# Designing a nanobody against endoribonuclease YbeY

The target is endoribonuclease YbeY from the Parcubacteria group: MIGVNNFTRSKVNSVEMKRQILKILKILKITKYHYLDVVFVTPKKISELHKKYLDKSGPTTVISVESGKSFRVGNSSGLGEIYLCPAEIKKSGLPNEYFLIHAILHLVGFDHKTEKQASKMLAKEKEICANIGI

The starting nanobody, numbered sequentially along its chain, is: QVQLQESGGGLVQAGGSLRLSCAASGTTLNIYGTGWYRQAPGKERELVAGIDINGRTNYADSVKSRFTISRDNAKNTVYLQMNSLKPEDTAVYYCAALILRPDSERYWGQGTQVTVSS

Structure prediction before any mutation:
């Protein structure tokens, strides 16, 4: 179950983004049912989330929030939430998809705290970008 | 932390060329894009050209076909070749690197002045 919600004035093709997310998850071999929410937010809103989740001030391009450790009663599970700020992303000159891919990889357990981890994550990001045509 | 050093600015006649360099040092892991920005007096800083981690480039319409961004990964250096310079290209040029972690951060160089005389 993939949600894409836009609370900004920026144009977002949610149908295409859902299709891209499903491709990314398939490449990552995530085939069980999952829920993931991708939310486009304003600089004001992402600044609030930035302080709430990372204890940092000011806006940023992306925030990923893992699902809690609670394994819900029943069979549902989720990757978490991804917040994207189109206004901040526009300043970078990079497409939304780069930030989306990066956030998804963090939610599934990739990291970049060491050079070895960073090299593995980078290789996976490049593979995904190539497969979805970005 | 990453540090960026620009070089190559200066005074040039209209129609001339300059090549800017942006050398990155320190921790260069997780650089997902490097861009050149410019700021003329009294104006907002604007993106001029960018190159992403996959080598894909983008340009502002005002510089398309005249400017070329490139990267030498062995030297951790990004270049901006500026051809057919116009007086309206006069600005301080800044290099910036975008680093992605769970959030993003942009690191800026000190800037280099480009002045195009008529």
């Amino acid at each position: 179950m993939i949600g894409v919600n836009n609370f900004t004035r920026s144009k977002v093709n949610s149908v295409e983004m859902k299709r891209q997310i499903l491709k990314i998850l398939k490449i990552l071999k995530i085939t069980k049912y999952h829920y993931l929410d991708v939310v486009f937010v304003t600089p004001k809103k992402i600044s609030e989330l930035h302080k709430k989740y990372l204890d940092k001030s000011g806006p940023t391009t992306v925030i990923s929030v893992e699902s809690g450790k609670s394994f819900r009663v029943g069979n549902s599970s989720g990757l978490g939430e991804i917040y994207l700020c189109p206004a901040e992303i526009k300043k970078s000159g990079l497409p939304n998809e780069y930030f989306l891919i990066h956030a998804i990889l963090h939610l599934v357990g990739f990291d970049h705290k060491t050079e070895k981890q960073a090299s593995k994550m980078l290789a996976k990001e490049k593979e995904i970008c190539a497969n979805i045509g970005i | 932390q990453v540090q960026l050093q620009e070089s190559g600015g200066g005074l040039v006649q209209a129609g001339g060329s300059l090549r800017l360099s942006c050398a990155a040092s320190g921790t260069t892991l997780n650089i997902y894009g490097t861009g050149w920005y410019r700021q003329a007096p009294g104006k907002e800083r604007e993106l001029v050209a960018g190159i992403d981690i996959n080598g894909r480039t983008n340009y502002a319409d005002s510089v398309k076909s005249r400017f070329t961004i490139s990267r030498d990964n062995a030297k951790n250096t990004v270049y901006l070749q500026m051809n057919s310079l116009k007086p309206e290209d006069t600005a301080v040029y800044y290099c910036a690197a975008l680093i992605l972690r769970p959030d993003s951060e942009r690191y800026w160089g000190q800037g280099t002045q480009v002045t195009v005389s008529s």

All structures and binding effects described here come from computation, not experiment.

## Variant 1: N54L

The starting design is the first reference, the best design so far against which a variant is compared. Its CDR2 residue N54 hydrogen bonds to target Y98. N54L is expected to weaken binding. The variant has no reliable pose, so the cause is uncertain, and the change is dropped.

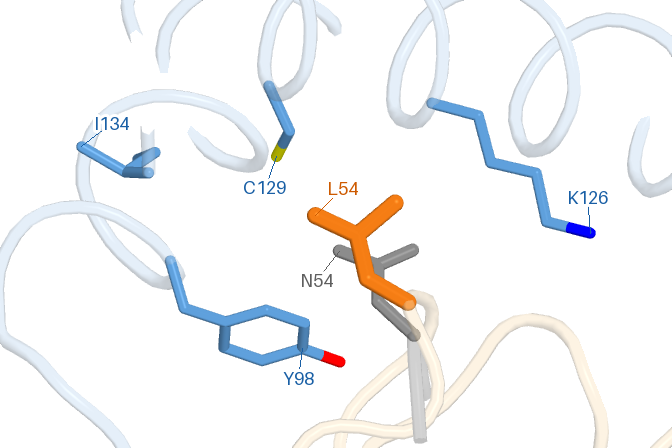
N54L near target Y98, K126 and C129, with the old side chain in gray, the new one in orange and target residues in blue. Only one of the repeated predictions is pictured each time, with dashes for its possible hydrogen bonds; some don't hold up in repeat predictions, and the text doesn't count them.

## Variant 2: P102V

In CDR3, P102 only grazes target V62, I63, S64 and H106. Once P102V is introduced, the predicted interaction strengthens. Valine packs against target L54 and H106 and forms a backbone-to-backbone hydrogen bond with S64. Replacing proline frees a backbone NH and may let the loop settle closer. This variant becomes the reference.

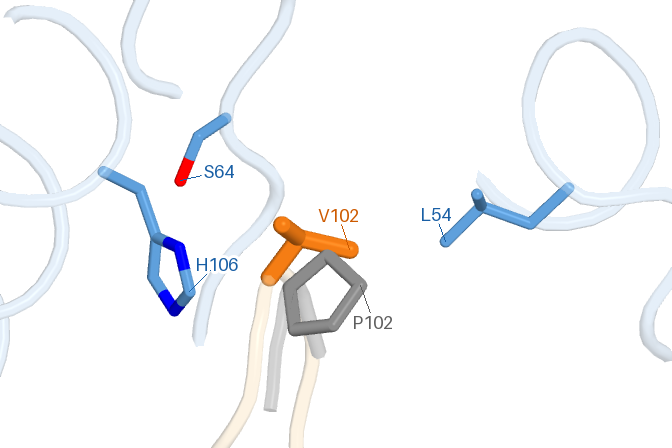
P102V with target L54, S64 and H106.

## Variant 3: D103A

The next CDR3 residue, D103, hydrogen bonds to target H50, packs against L54 and T60, and forms a salt bridge with K56. If D103A is made, the binder is predicted to bind much worse. No dependable pose emerges. A methyl group can replace neither polar interaction, which probably explains the loss. D103 stays.

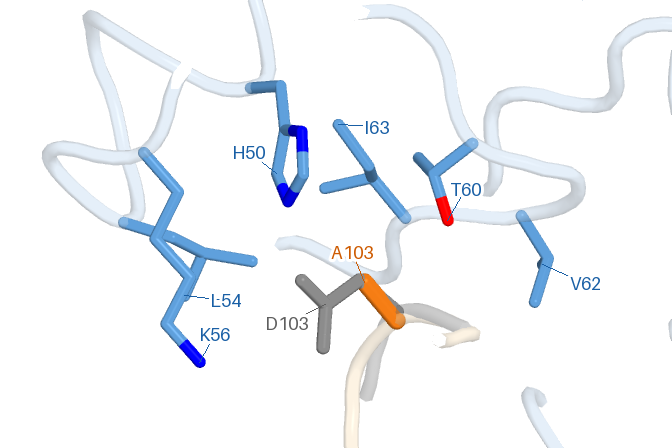
D103A with target H50, L54, K56 and T60.

## Variant 4: D103N

Asparagine offers nearly the same shape as D103 toward target H50 and K56, but is neutral. Assuming the binder acquires D103N, the modelled complex is far less stable. The pose is again uncertain. Since asparagine can still hydrogen bond, the result suggests that the charge itself matters. The reference is unchanged.

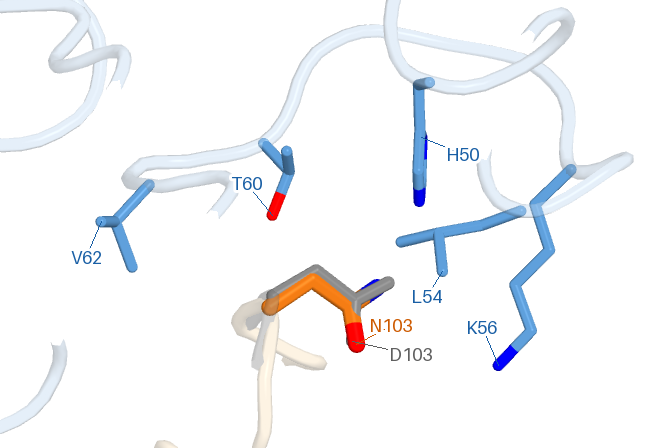
D103N with target H50, L54, K56 and T60.

## Variant 5: L29N and R56I

L29 in CDR1 rests on target E115 and A118, in a helix, while R56 in CDR2 rests on I134. Together, L29N and R56I are expected to weaken binding. N29 only brushes its partners, and I56 finds no consistent contact. Both positions lose packing, so either could be responsible. Neither change is kept.

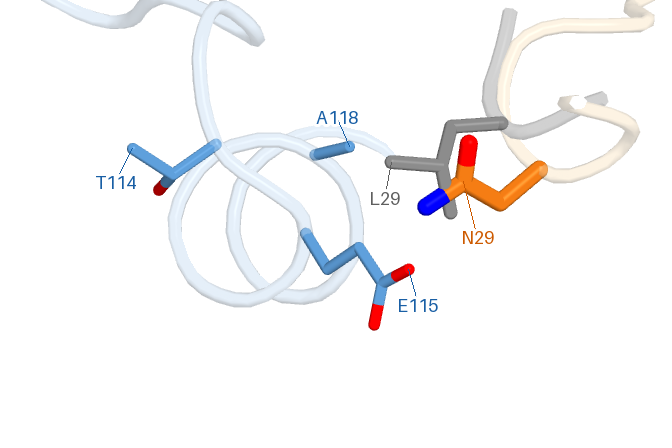
L29N with target T114, E115 and A118.

## Variant 6: S104V

S104 in CDR3 hydrogen bonds to target T60 and T61, using both backbone and side chain, and packs on T61. Once S104V is introduced, the predicted interaction stays about as strong.

Valine packs against target S92 and F99 instead. Binder Y32 gains contact with L122, I53 reaches K126, and D103 hydrogen bonds to T60. Meanwhile, binder N30, Y32 and D52 lose packing on H112, H102 and L94, respectively. The gains and losses seem to cancel, and the reference keeps serine.

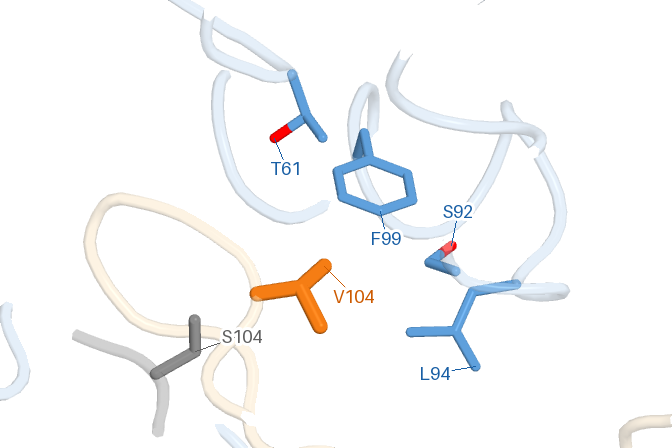
S104V with target T61, S92, L94 and F99, the old binder superimposed on the new pose.

## Variant 7: R106W

R106 in CDR3 makes only glancing contact with target E88, K91 and S92. If R106W is made, the binder is predicted to bind better. Tryptophan packs on S92, although binder E105 loses its salt bridge with K56. A broad, rigid ring may cover this helical surface better than a flexible arginine. The change enters the reference.

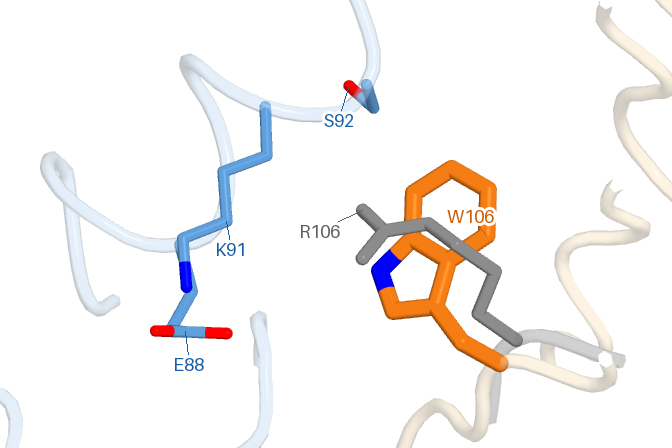
R106W with target E88, K91 and S92.

## Variant 8: L100Y

L100 in CDR3 packs against target F99 and H102, and its backbone hydrogen bonds to H112. Assuming the binder acquires L100Y, the computed complex is much less stable. It cannot be placed with confidence. Tyrosine may be too long or too polar for this site, so leucine remains.

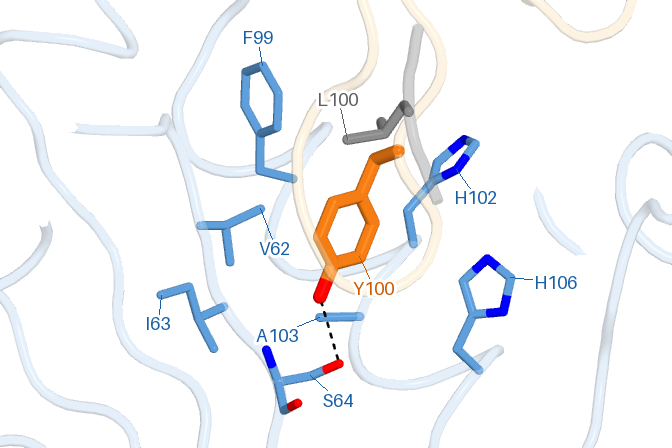
L100Y with target V62, S64, F99, H102 and H106.

## Variant 9: L98F

L98, also in CDR3, leans on target F99. L98F is expected to weaken binding greatly, and it yields no trustworthy pose. Phenylalanine is hydrophobic too, so its size or shape is the likelier problem. The change is discarded.

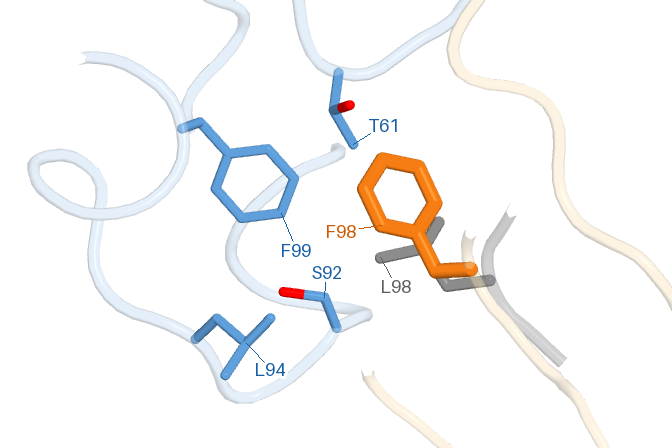
L98F with target T61, S92, L94 and F99.

## Variant 10: I53Y and W106N

I53 in CDR2 packs on target L122, and W106 in CDR3 on S92. Once I53Y and W106N are introduced, the predicted interaction weakens sharply. The pose is unresolved. Removing the recently added tryptophan may contribute, as may an awkward tyrosine, but their effects cannot be separated. The reference stands.

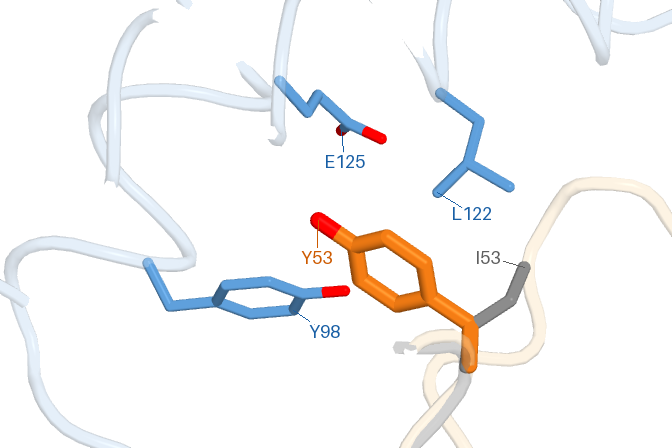
I53Y with target Y98, L122 and E125, the variant superimposed on the earlier design's pose.

## Variant 11: R101F

R101 in CDR3 packs on target H112 and makes a backbone hydrogen bond to H102. If R101F is made, the binder is predicted to bind about equally well. Phenylalanine keeps both contacts and adds a backbone hydrogen bond to target H106, and the salt bridge from binder E105 to K56 returns. Backbone bonding and packing apparently matter more here than positive charge. With no clear gain, R101 stays.

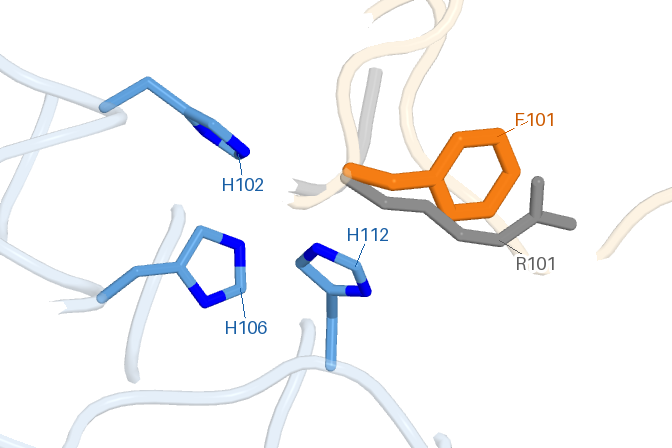
R101F with target H102, H106 and H112.

## Variant 12: N54D and V102H

In the current reference, binder N54 lightly touches target Y98 and K126. Binder V102 packs on target L54 and pairs with the S64 backbone. Assuming the binder acquires N54D and V102H, the modelled complex is less stable.

D54 packs and forms a salt bridge with target K126. The new histidine keeps the backbone bond, adds another hydrogen bond to S64, and packs on target H106 instead of L54. Binder E105 also regains K56. These mostly attractive contacts do not explain the decline, and both changes are dropped.

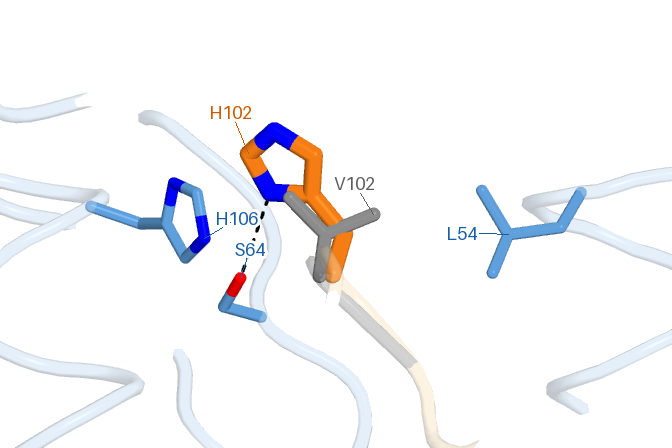
V102H with target L54, S64 and H106.

## Variant 13: D103Q

Binder D103 still engages target H50, L54 and K56. D103Q is expected to weaken binding severely. Glutamine retains only the packing on target L54, and binder V102 loses its backbone bond to S64. Alanine, asparagine and glutamine all lack the carboxylate, which points to that group as an anchor. D103 is retained.

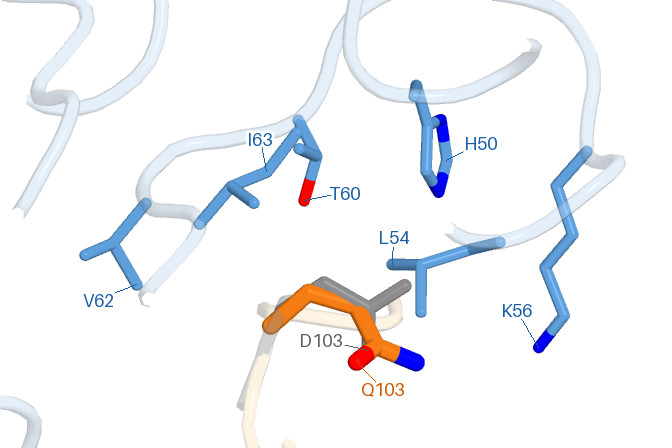
D103Q with target H50, L54, K56 and T60.

## Variant 14: S104P

Binder S104 holds target T60 and T61 through hydrogen bonds. Once S104P is introduced, the computed interaction becomes far weaker, with no convincing pose. Valine is tolerated here, so the missing hydroxyl is unlikely to be the whole cause. Proline also removes the backbone NH and restricts the loop's shape. The reference is unchanged.

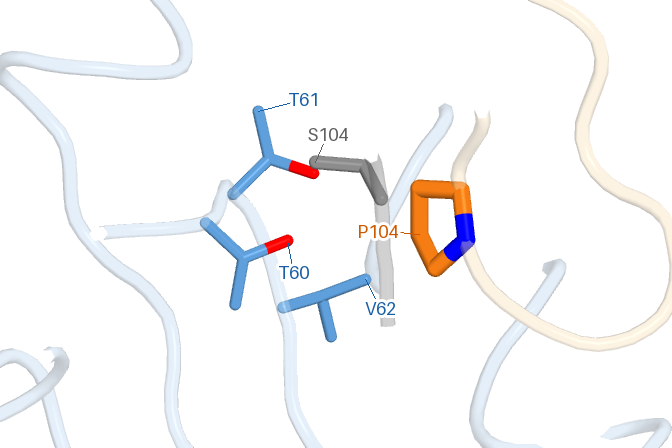
S104P with target T60, T61 and V62.

## Variant 15: I53F

Binder I53 packs only on target L122. If I53F is made, the binder is predicted to bind better. The ring spans target Y98, L122 and K126. Binder Y32 gains a hydrogen bond to H102, and D52 bonds to and packs on Y98, although V102 loses its S64 bond and D103 its packing on H50.

Wider nonpolar contact across the helices probably drives the gain. The loss in variant 10 therefore seems due to W106N or the tyrosine hydroxyl rather than the ring itself. F53 joins the reference.

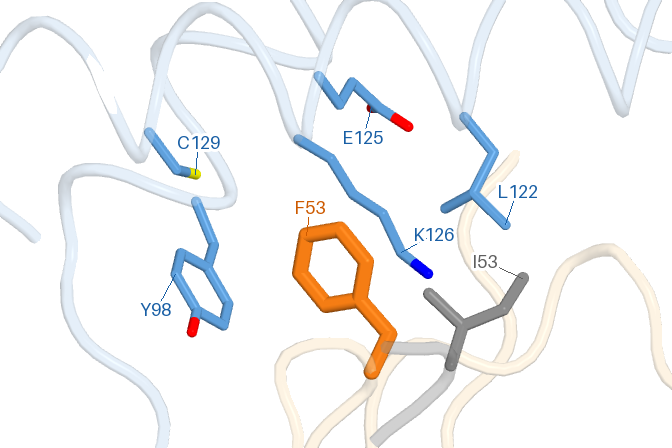
I53F with target Y98, L122, E125 and K126.

## Variant 16: N54L and V102D

Binder N54 now hydrogen bonds to target Y98 again, and binder V102 packs on target L54. Assuming the binder acquires N54L and V102D, the predicted complex is more stable.

The new leucine packs against target Y98, K126 and C129. D102 keeps the contact with target L54 but sits near the like charge of D111. N54L alone is unfavorable in variant 1, so its value may depend on context, perhaps the neighboring F53. Neither change can take sole credit, and both pass into the reference.

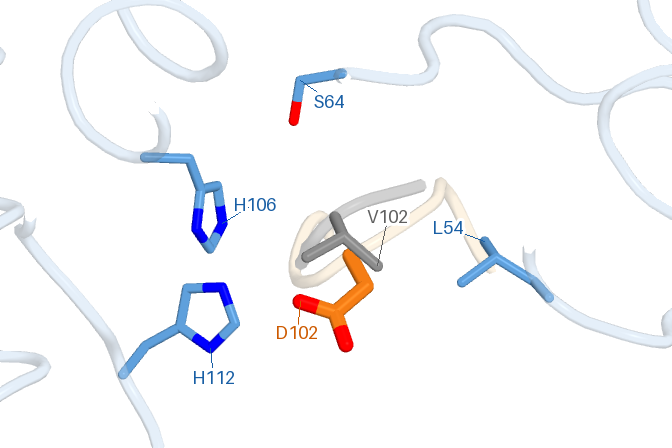
V102D with target L54, S64, H106 and H112.

## Variant 17: L54G

Binder L54 lies against target Y98, K126 and C129. L54G is expected to weaken binding. Glycine makes no lasting target contact, which suggests that the leucine's packing contributes in this background. L54 is kept.

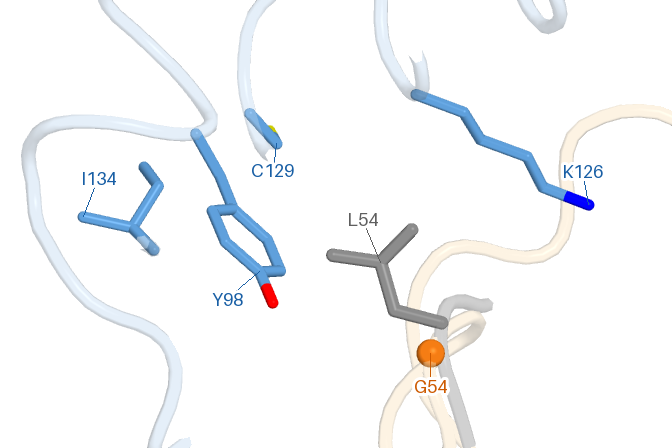
L54G with target Y98, K126, C129 and I134.

## The final design

Variant 16 is the best design overall. It differs from the start by I53F, N54L, P102D and R106W, and is predicted to bind far better, with a confidently modelled interface.

Its sequence is: QVQLQESGGGLVQAGGSLRLSCAASGTTLNIYGTGWYRQAPGKERELVAGIDFLGRTNYADSVKSRFTISRDNAKNTVYLQMNSLKPEDTAVYYCAALILRDDSEWYWGQGTQVTVSS

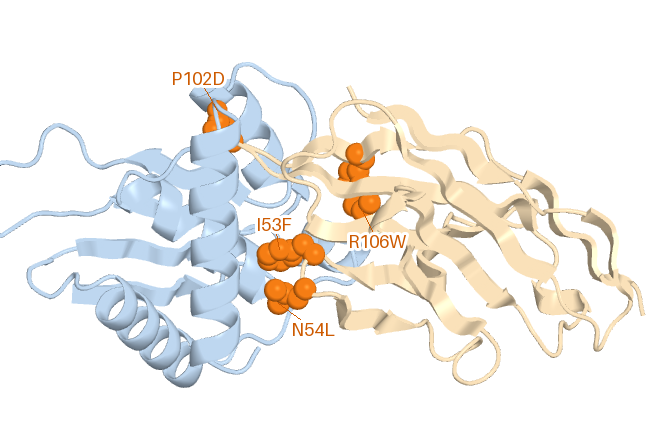
The final complex, with the target in pale blue, the binder in pale orange and the side chains that differ from the start as orange spheres.

## What the target wants

The predictions favor a CDR3 anchored by D103 at target H50 and K56, with L98 and L100 against target F99. They also favor tryptophan at binder position 106, beside target K91 and S92. Binder position 101 accepts arginine or phenylalanine, and 104 accepts serine or valine. At 102, valine outperforms proline, while the aspartate's own contribution is unresolved.

In CDR2, the predictions favor nonpolar coverage of target Y98, L122, K126 and C129, supplied by F53 and, in the final background, L54. Binder Y32 and D52 add hydrogen bonds to target H102, E125 and Y98, though neither position is tested.

The predictions argue against neutral replacements for binder D103, aromatic rings at 98 or 100, proline at 104, glycine at 54, and giving up the packing of L29 and R56 together.